One arginine stood apart in this binding site: it sat in a loop, while every other residue of the site belonged to a helix. The target was a bacterial protein annotated as containing a putative transposase helix-turn-helix domain, and the binder was a nanobody of 125 residues. Every structure and binding effect here was computed, and none was measured.

The target sequence: MLKFSYKFRLYPNKTHLQKLESTLELSRELYNSALLHRISAWQKARYHVTYTEQANSLVEVKQVRPEFEEVHSQVLQDVLRRLDKNFRAFFRRLGNGEKPGFPRFKGRNWYKSFCYPQSGWQFLGDRKIQISKIGIIRVKVLVSMLLG

The starting nanobody: QVQLVETGGGLVQTGGSLRLSCKASGRTSIIAFVGWFRQAPGKERDFVAKIAWSGGSTTYADSVKGRFTISRDNASNMVYLLMNNLKPEDTAVYYCAATDIFFLGTESPEDYHYWGQGTQVTVSS

Structure prediction before any mutation:
Amino acid sequence: MLKFSYKFRLYPNKTHLQKLESTLELSRELYNSALLHRISAWQKARYHVTYTEQANSLVEVKQVRPEFEEVHSQVLQDVLRRLDKNFRAFFRRLGNGEKPGFPRFKGRNWYKSFCYPQSGWQFLGDRKIQISKIGIIRVKVLVSMLLG
Amino acid sequence: QVQLVETGGGLVQTGGSLRLSCKASGRTSIIAFVGWFRQAPGKERDFVAKIAWSGGSTTYADSVKGRFTISRDNASNMVYLLMNNLKPEDTAVYYCAATDIFFLGTESPEDYHYWGQGTQVTVSS
């Protein structure tokens, strides 16, 4: 099966920009807090917190910090999945005798993307994309490529 | 970094009341819970009360239920502990503390990552 990738330039209005920036900031803070959670659990009890445990906590996270309701749930899940992948890579390198590189907290300049991995977006045609919690944004295709 | 500053401690007679205040500043976007702890001379820090940052969930130690009320002012990033019907055994240094987002529902001081410097409450006979 052939896979294709398309790169678009977004043309957001002021309201779109505010929501995009808020989504990035909330995603970064969630990532850093999830990292702290794993570090603390290991230091205190030698316990390896799992992706599933952290993802299941998102219901309660939204209750104590309602701002996270303004981010699509699969975007938040992807934040936690990125952290999990970084830990899996760290342990793989450690087990292979490689320089392991422990996962790091992310400053604002090091967290610049978020992902709708399955749902929450729809291409509307007419050079517009609908993005859940953000809005309908005009786009222009820049690049298409075959991924294999 | 989160900074927490307590005010409102002092000397009060048995049966009296005090209201402690905790001002949170800095990266308050990462706070899940704010709690109050107290440490009497020669004892460990004991849990007193906690409140979810949203304000919707409160928990109290059995020794203070019905006498103490924890509350939050959403607009000012202030958390309050209203202490009524104070007893000599309430004498302690009171600490405000906060958890990071993923530390939900804990009453253990080891799970609180940010601490104030404490305020003395003395209840005289």
């Amino acid at each position: 099966m052939l896979k294709f990738s398309y790169k678009f330039r977004l043309y957001p209005n002021k309201t779109h920009l505010q929501k995009l920036e808020s989504t990035l900031e909330l995603s970064r803070e969630l990532y850093n807090s999830a990292l702290l959670h794993r570090i603390s659990a290991w230091q205190k009890a030698r316990y390896h917190v799992t992706y599933t445990e952290q993802a299941n906590s998102l219901v309660e996270v939204k209750q104590v910090r309602p701002e996270f309701e303004e981010v699509h749930s699969q975007v938040l899940q992807d934040v936690l999945r990125r952290l999990d992948k970084n830990f899996r890579a760290f342990f793989r390198r450690l087990g292979n005798g490689e320089k392991p590189g422990f996962p790091r907290f992310k400053g604002r300049n090091w967290y610049k993307s978020f992902c709708y991995p399955q749902s929450g977006w729809q291409f509307l045609g007419d050079r517009k994309i609908q993005i859940s919690k953000i809005g309908i944004i005009r786009v222009k295709v820049l690049v298409s490529m075959l991924l294999g | 970094q989160v900074q927490l500053v307590e005010t409102g401690g002092g000397l009060v007679q048995t049966g009296g009341s005090l209201r402690l205040s905790c001002k949170a500043s800095g990266r308050t976007s990462i706070i899940a819970f704010v709690g109050w702890f107290r440490q009497a001379p020669g004892k460990e820090r004991d849990f007193v009360a906690k409140i979810a940052w949203s304000g919707g969930s409160t928990t109290y130690a059995d020794s203070v239920k019905g006498r103490f009320t924890i509350s939050r002012d959403n607009a000012s990033n202030m958390v309050y502990l209203l202490m009524n019907n104070l007893k000599p055994e309430d004498t302690a240094v009171y600490y405000c503390a906060a958890t990071d987002i993923f530390f939900l529902g804990t009453e253990s001081p080891e799970d609180y990552h940010y601490w104030g410097q404490g305020t003395q409450v003395t209840v005289s006979s």

We number each chain sequentially, without an antibody numbering scheme. That arginine was the target's R65. In the starting model, the binder's CDR1 reached it and the target's E29, while CDR2 lay against target residues Q63 to P66. CDR3 spread a hydrophobic stretch, I101 to L104, across the helices, and its D111 paired with the target's K44. Each trial altered the current lead, initially this starting design, and was compared with it.

## Trial 1: F103K

The binder was changed by F103K, in CDR3, and what followed for predicted binding was severe impairment. The phenylalanine had rested on the target's L36, H37 and S40. With lysine, the model could not place the binder reliably. A flexible, charged side chain was probably a poor substitute for a ring covering that surface. We kept the starting design.

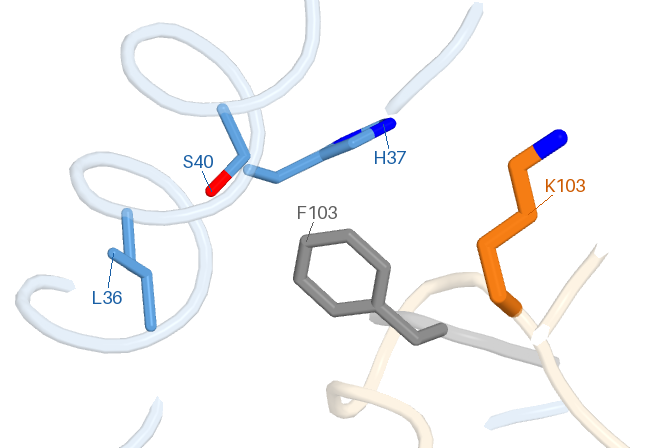
The binder's F103K beside target L36, H37 and S40, with the old side chain in gray, the new one in orange and target residues in blue. Only one of the repeated predictions is pictured each time, with dashes for its possible hydrogen bonds; the text goes by what most predictions agree on, which may be fewer bonds.

## Trial 2: H113Q

What H113Q produced was tighter predicted binding. This CDR3 histidine had leaned on the target's L36, which the glutamine only grazed, while the binder's L104 gained contact with target V61. Perhaps removing the ring let the loop settle better, though the contacts gave no clear explanation. This became the current lead.

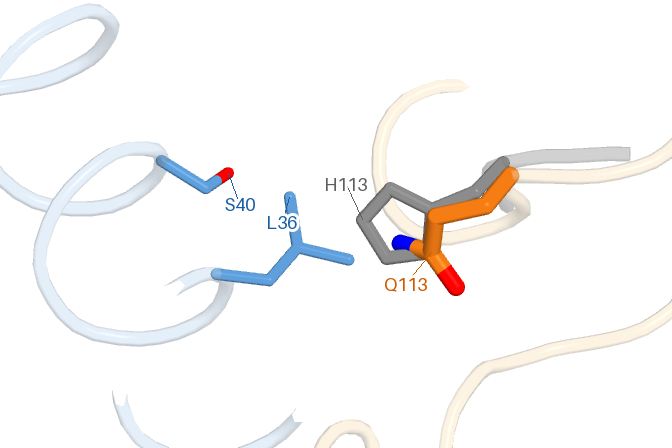
H113Q on the binder, shown with target L36 and S40.

## Trial 3: I30T

With I30T, in CDR1, affinity was expected to decrease. Isoleucine had lain against the target's E29, whereas the smaller, more polar threonine merely brushed E29 and R65. Even glutamate has a short hydrocarbon stem, which a nonpolar neighbor may cover to advantage. We left the mutation behind.

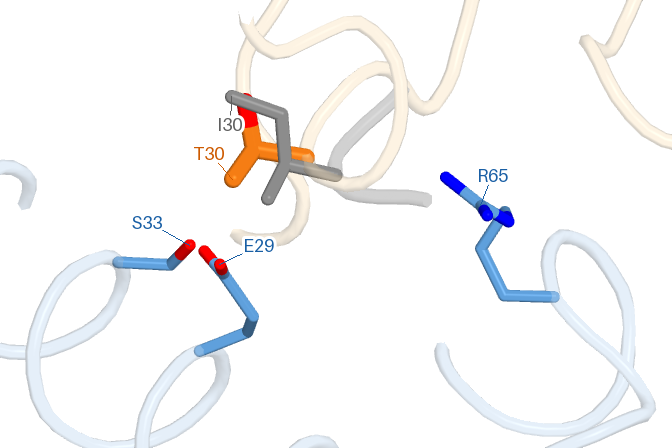
I30T on the binder, near target E29, S33 and R65.

## Trial 4: R27H/S54T

Next came R27H/S54T, and modelled binding suffered badly. In CDR1, R27 had formed a salt bridge with target E29, despite the like charge of target R28 nearby. In CDR2, S54 had hydrogen-bonded to the target backbone at Q63 and V64 and nestled against V64 and P66.

No dependable binding arrangement emerged for the mutant. Histidine is shorter than arginine and mostly neutral, and threonine's extra methyl might crowd a snug position, but we could not separate their effects. The current lead stood.

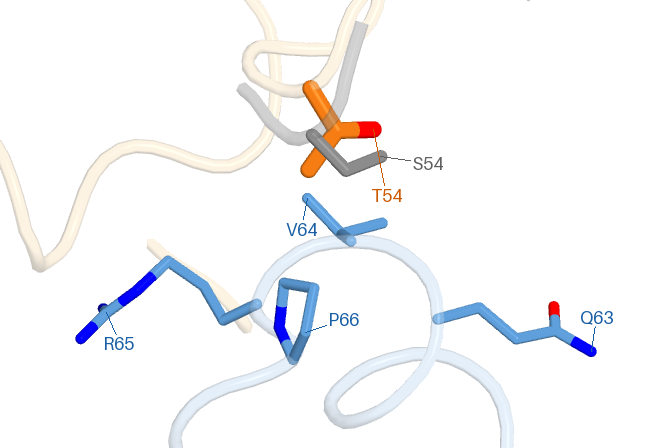
The binder's S54T, with target Q63, V64, R65 and P66.

## Trial 5: S54G/L104F

S54G/L104F gave weaker predicted binding. Glycine kept the backbone hydrogen bond to target V64 but gave up serine's bond to Q63 and its packing. In CDR3, phenylalanine reached target S57 as well as E60 and V61, which leucine had already touched. Elsewhere, the binder's A52 left target V64 and its I101 left target E29. The added ring contact may not have repaid those losses, although either mutation could have been responsible. Neither was kept.

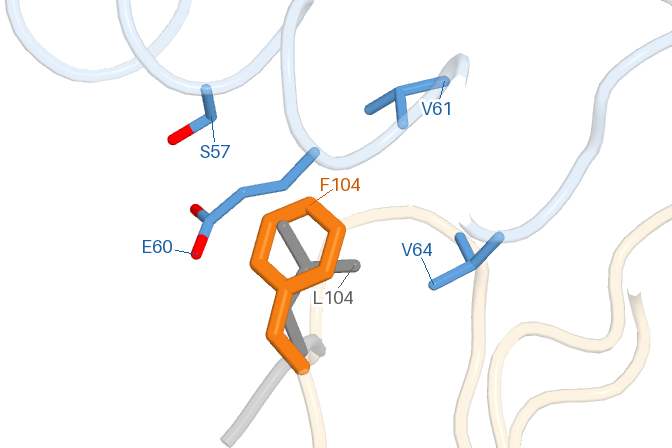
The binder's L104F alongside target S57, E60, V61 and V64.

## Trial 6: I30Q

Under I30Q, predicted affinity fell. Glutamine lay against the target's E29 just as isoleucine had, so the contacts did not explain the decline. Taken with the threonine result, this suggested that the position preferred a nonpolar side chain. The current lead retained isoleucine.

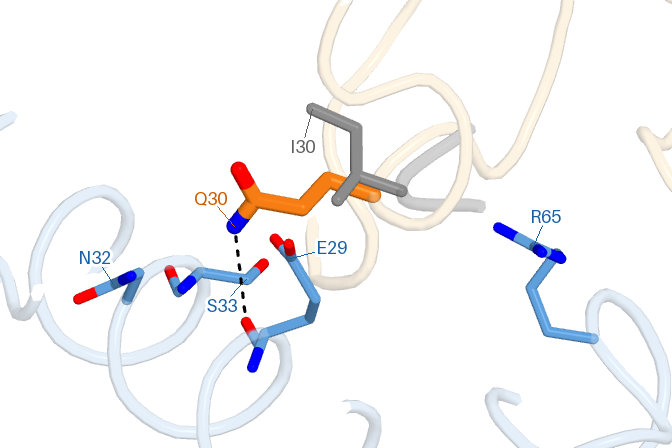
I30Q on the binder, among target E29, N32, S33 and R65.

## Trial 7: D100E

We then had D100E, in CDR3, and the computed result was enhanced binding. Aspartate had hydrogen-bonded to target S33 and touched both S33 and L36. Glutamate, longer by a methylene, stayed against L36 and made a backbone hydrogen bond to S33.

The binder also shifted on the target. Its R27 gained a salt bridge to target E25, its S54 a hydrogen bond to the backbone of target V64, and its I101 contact with target L36. Meanwhile, the binder's T28 and I31 lost their backbone bonds to target R65, and its I30 left target E29. The benefit plausibly came from this resettling as a whole. We carried E100 forward.

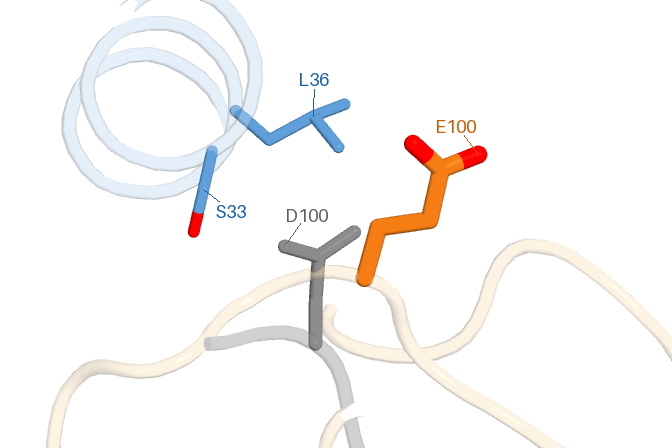
The binder's D100E next to target S33 and L36.

## Trial 8: F102L/E110L

What F102L/E110L produced, both mutations being in CDR3, was tighter modelled binding. Since the shift, F102 had lain against target S33, V61, R65 and F68. Leucine preserved all that, along with a backbone bond to S33, and added V64. At binder position 110, leucine kept the backbone bond to target S40 and the contact with K44, and also reached Q43.

The binder's S108 joined in against K44, while its S54 left target P66. Leucine may have suited both the hydrophobic patch and the hydrocarbon stems of Q43 and K44, but the credit belonged to the pair. Both entered the current lead.

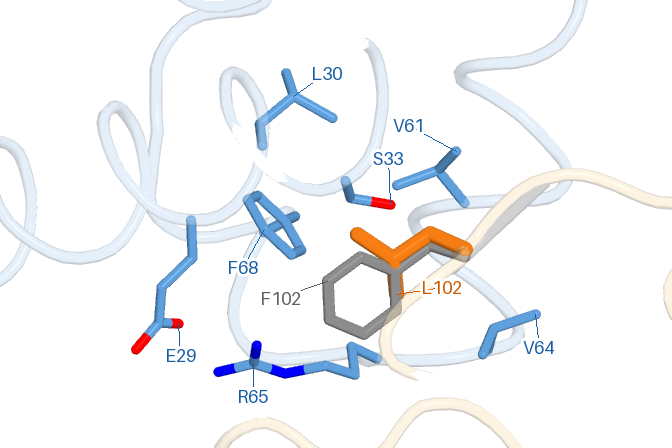
The binder's F102L with target E29, L30, S33, V61, V64, R65 and F68.

## Trial 9: I30H/L110R

With I30H/L110R, affinity was expected to drop sharply. In the current lead, I30 again rested on target E29. Histidine kept that contact and added hydrogen bonds to E25 and E29, but the binder's R27 lost its salt bridge to E25. Arginine at 110 gave up target S40 and Q43, touching only K44, and the binder's E100 left target L36.

A positive charge beside K44 could have been costly, as could another polar replacement for I30. The new hydrogen bonds did not save the pair, and we discarded it.

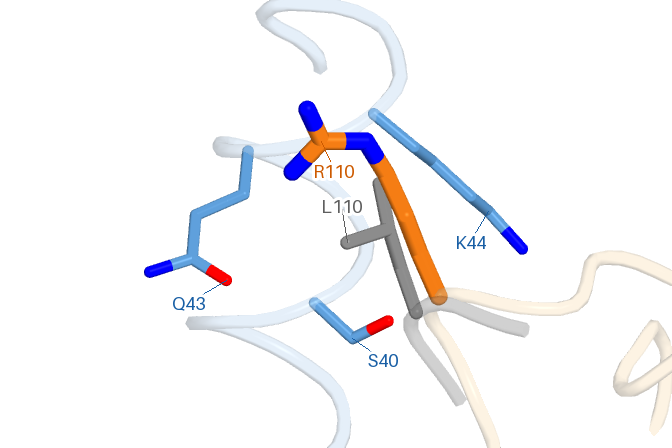
L110R on the binder, facing target S40, Q43 and K44.

## Trial 10: I31F/D111S

The binder was changed by I31F/D111S, and predicted binding was heavily impaired. I31, in CDR1, had only grazed target R65, and phenylalanine found no lasting contact. D111 had hydrogen-bonded to target S40 and formed a salt bridge with K44, whereas serine hardly reached either. The binder's R27 also lost target E25, and its L102 lost target R65. Removing the charge was a plausible cause, though this pair could not establish it. The current lead was unchanged.

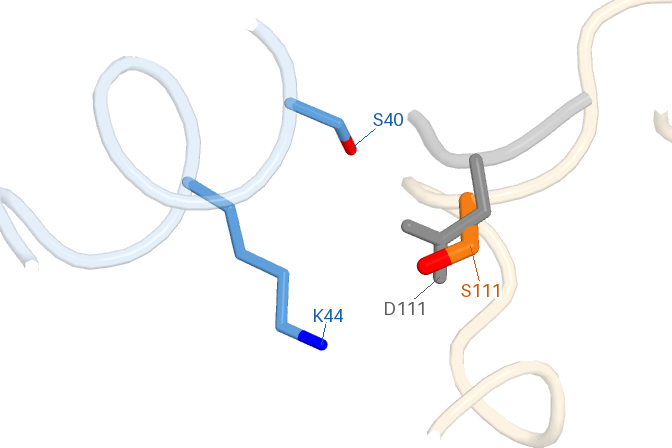
The binder's D111S near target S40 and K44.

## Trial 11: S29L

S29L, in CDR1, left predicted binding essentially unaltered. Both serine and leucine made a backbone hydrogen bond to target R65, which probably explained why the side chain mattered little. The binder's A52 gained contact with target V64, while its R27 lost the salt bridge to target E25. We stayed with serine.

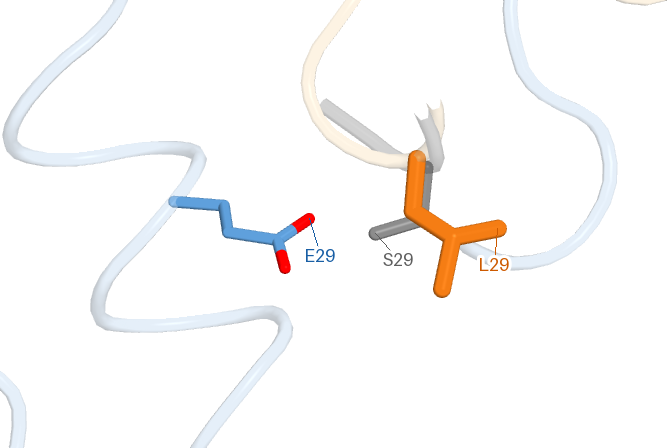
S29L on the binder, shown with target E29.

## Trial 12: E100A/L110S

Given E100A/L110S, computed affinity decreased. The backbone bonds to target S33 and S40 survived, but alanine no longer reached target L36, and serine reached neither Q43 nor K44. The binder's S108 also came away from K44. Both shorter side chains apparently left useful surface uncovered, in unknown shares of the loss. We kept E100 and L110.

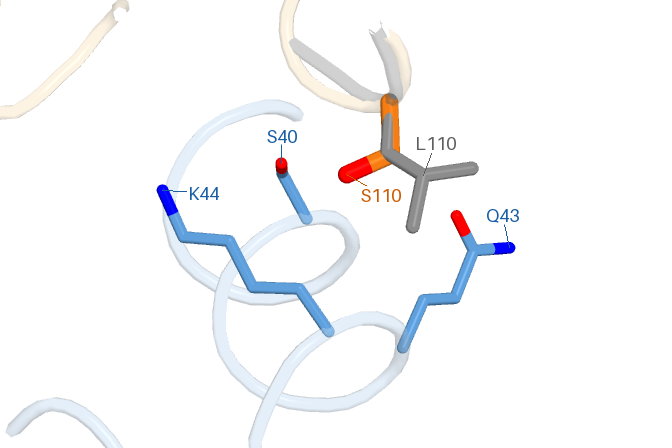
The binder's L110S beside target S40, Q43 and K44.

## Trial 13: D111E

D111E brought a large impairment in predicted binding. Glutamate retained the salt bridge to target K44, but lost aspartate's packing there and its hydrogen bond to S40. The binder's G105 also lost its backbone bond to K44. Charge alone therefore seemed insufficient: aspartate's shorter reach probably held this part of CDR3 in place. D111 remained.

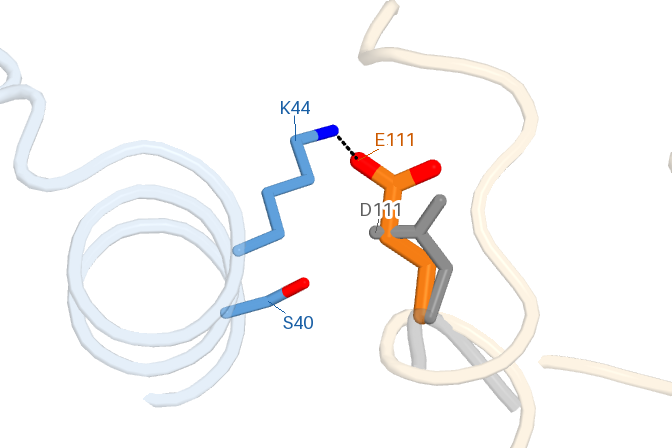
D111E on the binder, with target S40 and K44.

## Trial 14: E100N/S108N

What E100N/S108N produced was far weaker modelled binding. Asparagine at 100 kept the backbone bond to target S33 but lost L36, while asparagine at 108 touched target K44 as serine had. The binder's L102 gained target L30, and its R27 lost target E25. Glutamate's length may again have been missed, but these modest changes did not fully explain so large a fall. We adopted neither mutation.

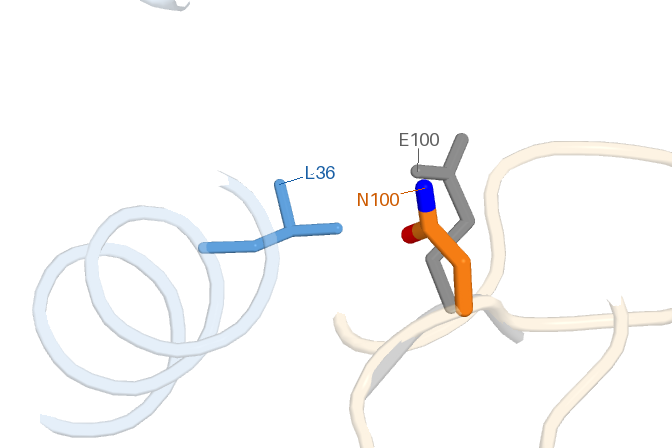
The binder's E100N near target L36.

## Trial 15: F103I

With F103I, affinity was predicted to fall steeply. In the current lead, F103 occupied a pocket formed by target L30, S33, A34, H37, Q54, S57 and V61, much the same one that F102 had filled at the start. With isoleucine, the model found no trustworthy placement for the binder. Hydrophobicity alone did not seem enough, and this pocket probably needed a broad, flat ring. Phenylalanine stayed.

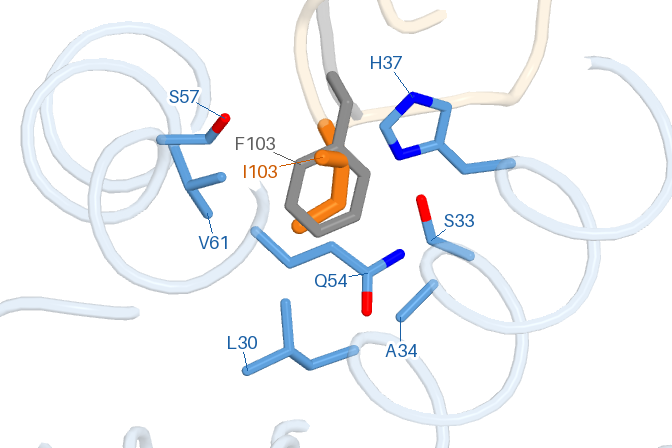
The binder's F103I amid target L30, S33, A34, H37, Q54, S57 and V61.

## Trial 16: S29G/L104T

The binder was changed by S29G/L104T, with no appreciable net effect on predicted binding. Glycine preserved the backbone bond to target R65. Leucine at 104 had rested on target E60, whereas threonine only skimmed E60 and H37. Both side chains seemed dispensable, unless their effects cancelled. The current lead held.

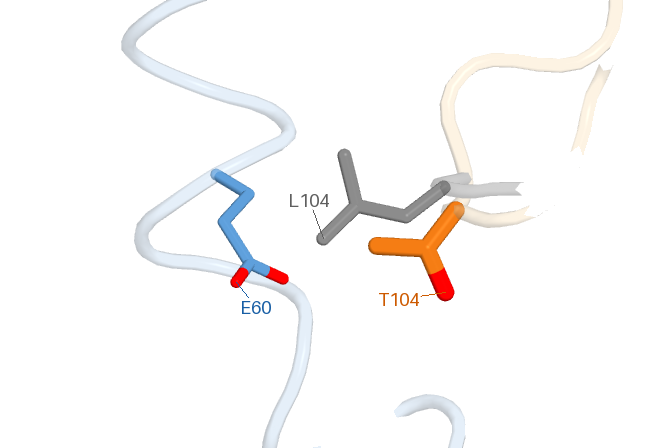
L104T on the binder, next to target E60.

## What the target wanted

The best design came from trial 8 and carried D100E/F102L/E110L/H113Q. It was predicted to bind far better than the starting nanobody, with a confidently modelled interface.

Its sequence: QVQLVETGGGLVQTGGSLRLSCKASGRTSIIAFVGWFRQAPGKERDFVAKIAWSGGSTTYADSVKGRFTISRDNASNMVYLLMNNLKPEDTAVYYCAATEILFLGTESPLDYQYWGQGTQVTVSS

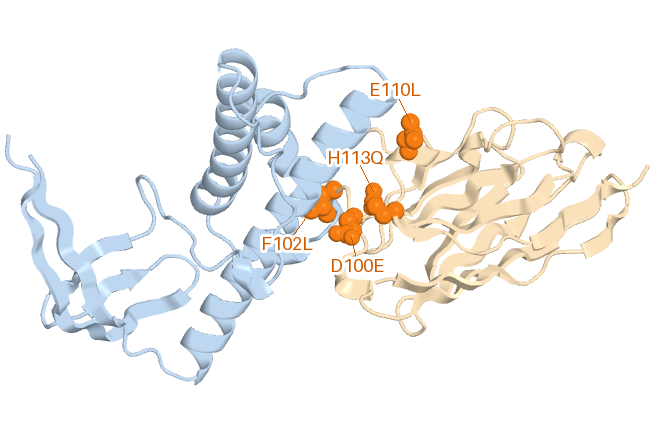
The whole final complex, with the target in pale blue, the binder in pale orange and side chains that differ from the start as orange spheres.

The predictions favored an interface carried mainly by CDR3. They called for an aromatic ring at binder position 103, in the pocket beside target H37, and a short acidic side chain at 111, engaging target S40 and K44. They preferred glutamate at 100, against target L36, and glutamine over histidine at 113. Leucines at 102 and 110, supported as a pair, covered the target's V61, V64 and F68 patch and its Q43 and K44 stems.

Outside CDR3, the predictions favored nonpolar I30 against target E29. The binder's R27, facing target E25 and E29, and its S54, by the backbone of target V64, looked worth keeping, though neither was mutated alone. Binder position 29, and more tentatively 104, appeared tolerant.

The computed results argued against replacing the ring at 103, lengthening the acid at 111 or making position 30 polar. From paired mutations, they also cautioned against removing the charge at 111, shortening 100 and 110, or putting a positive charge at 110 beside the target's K44.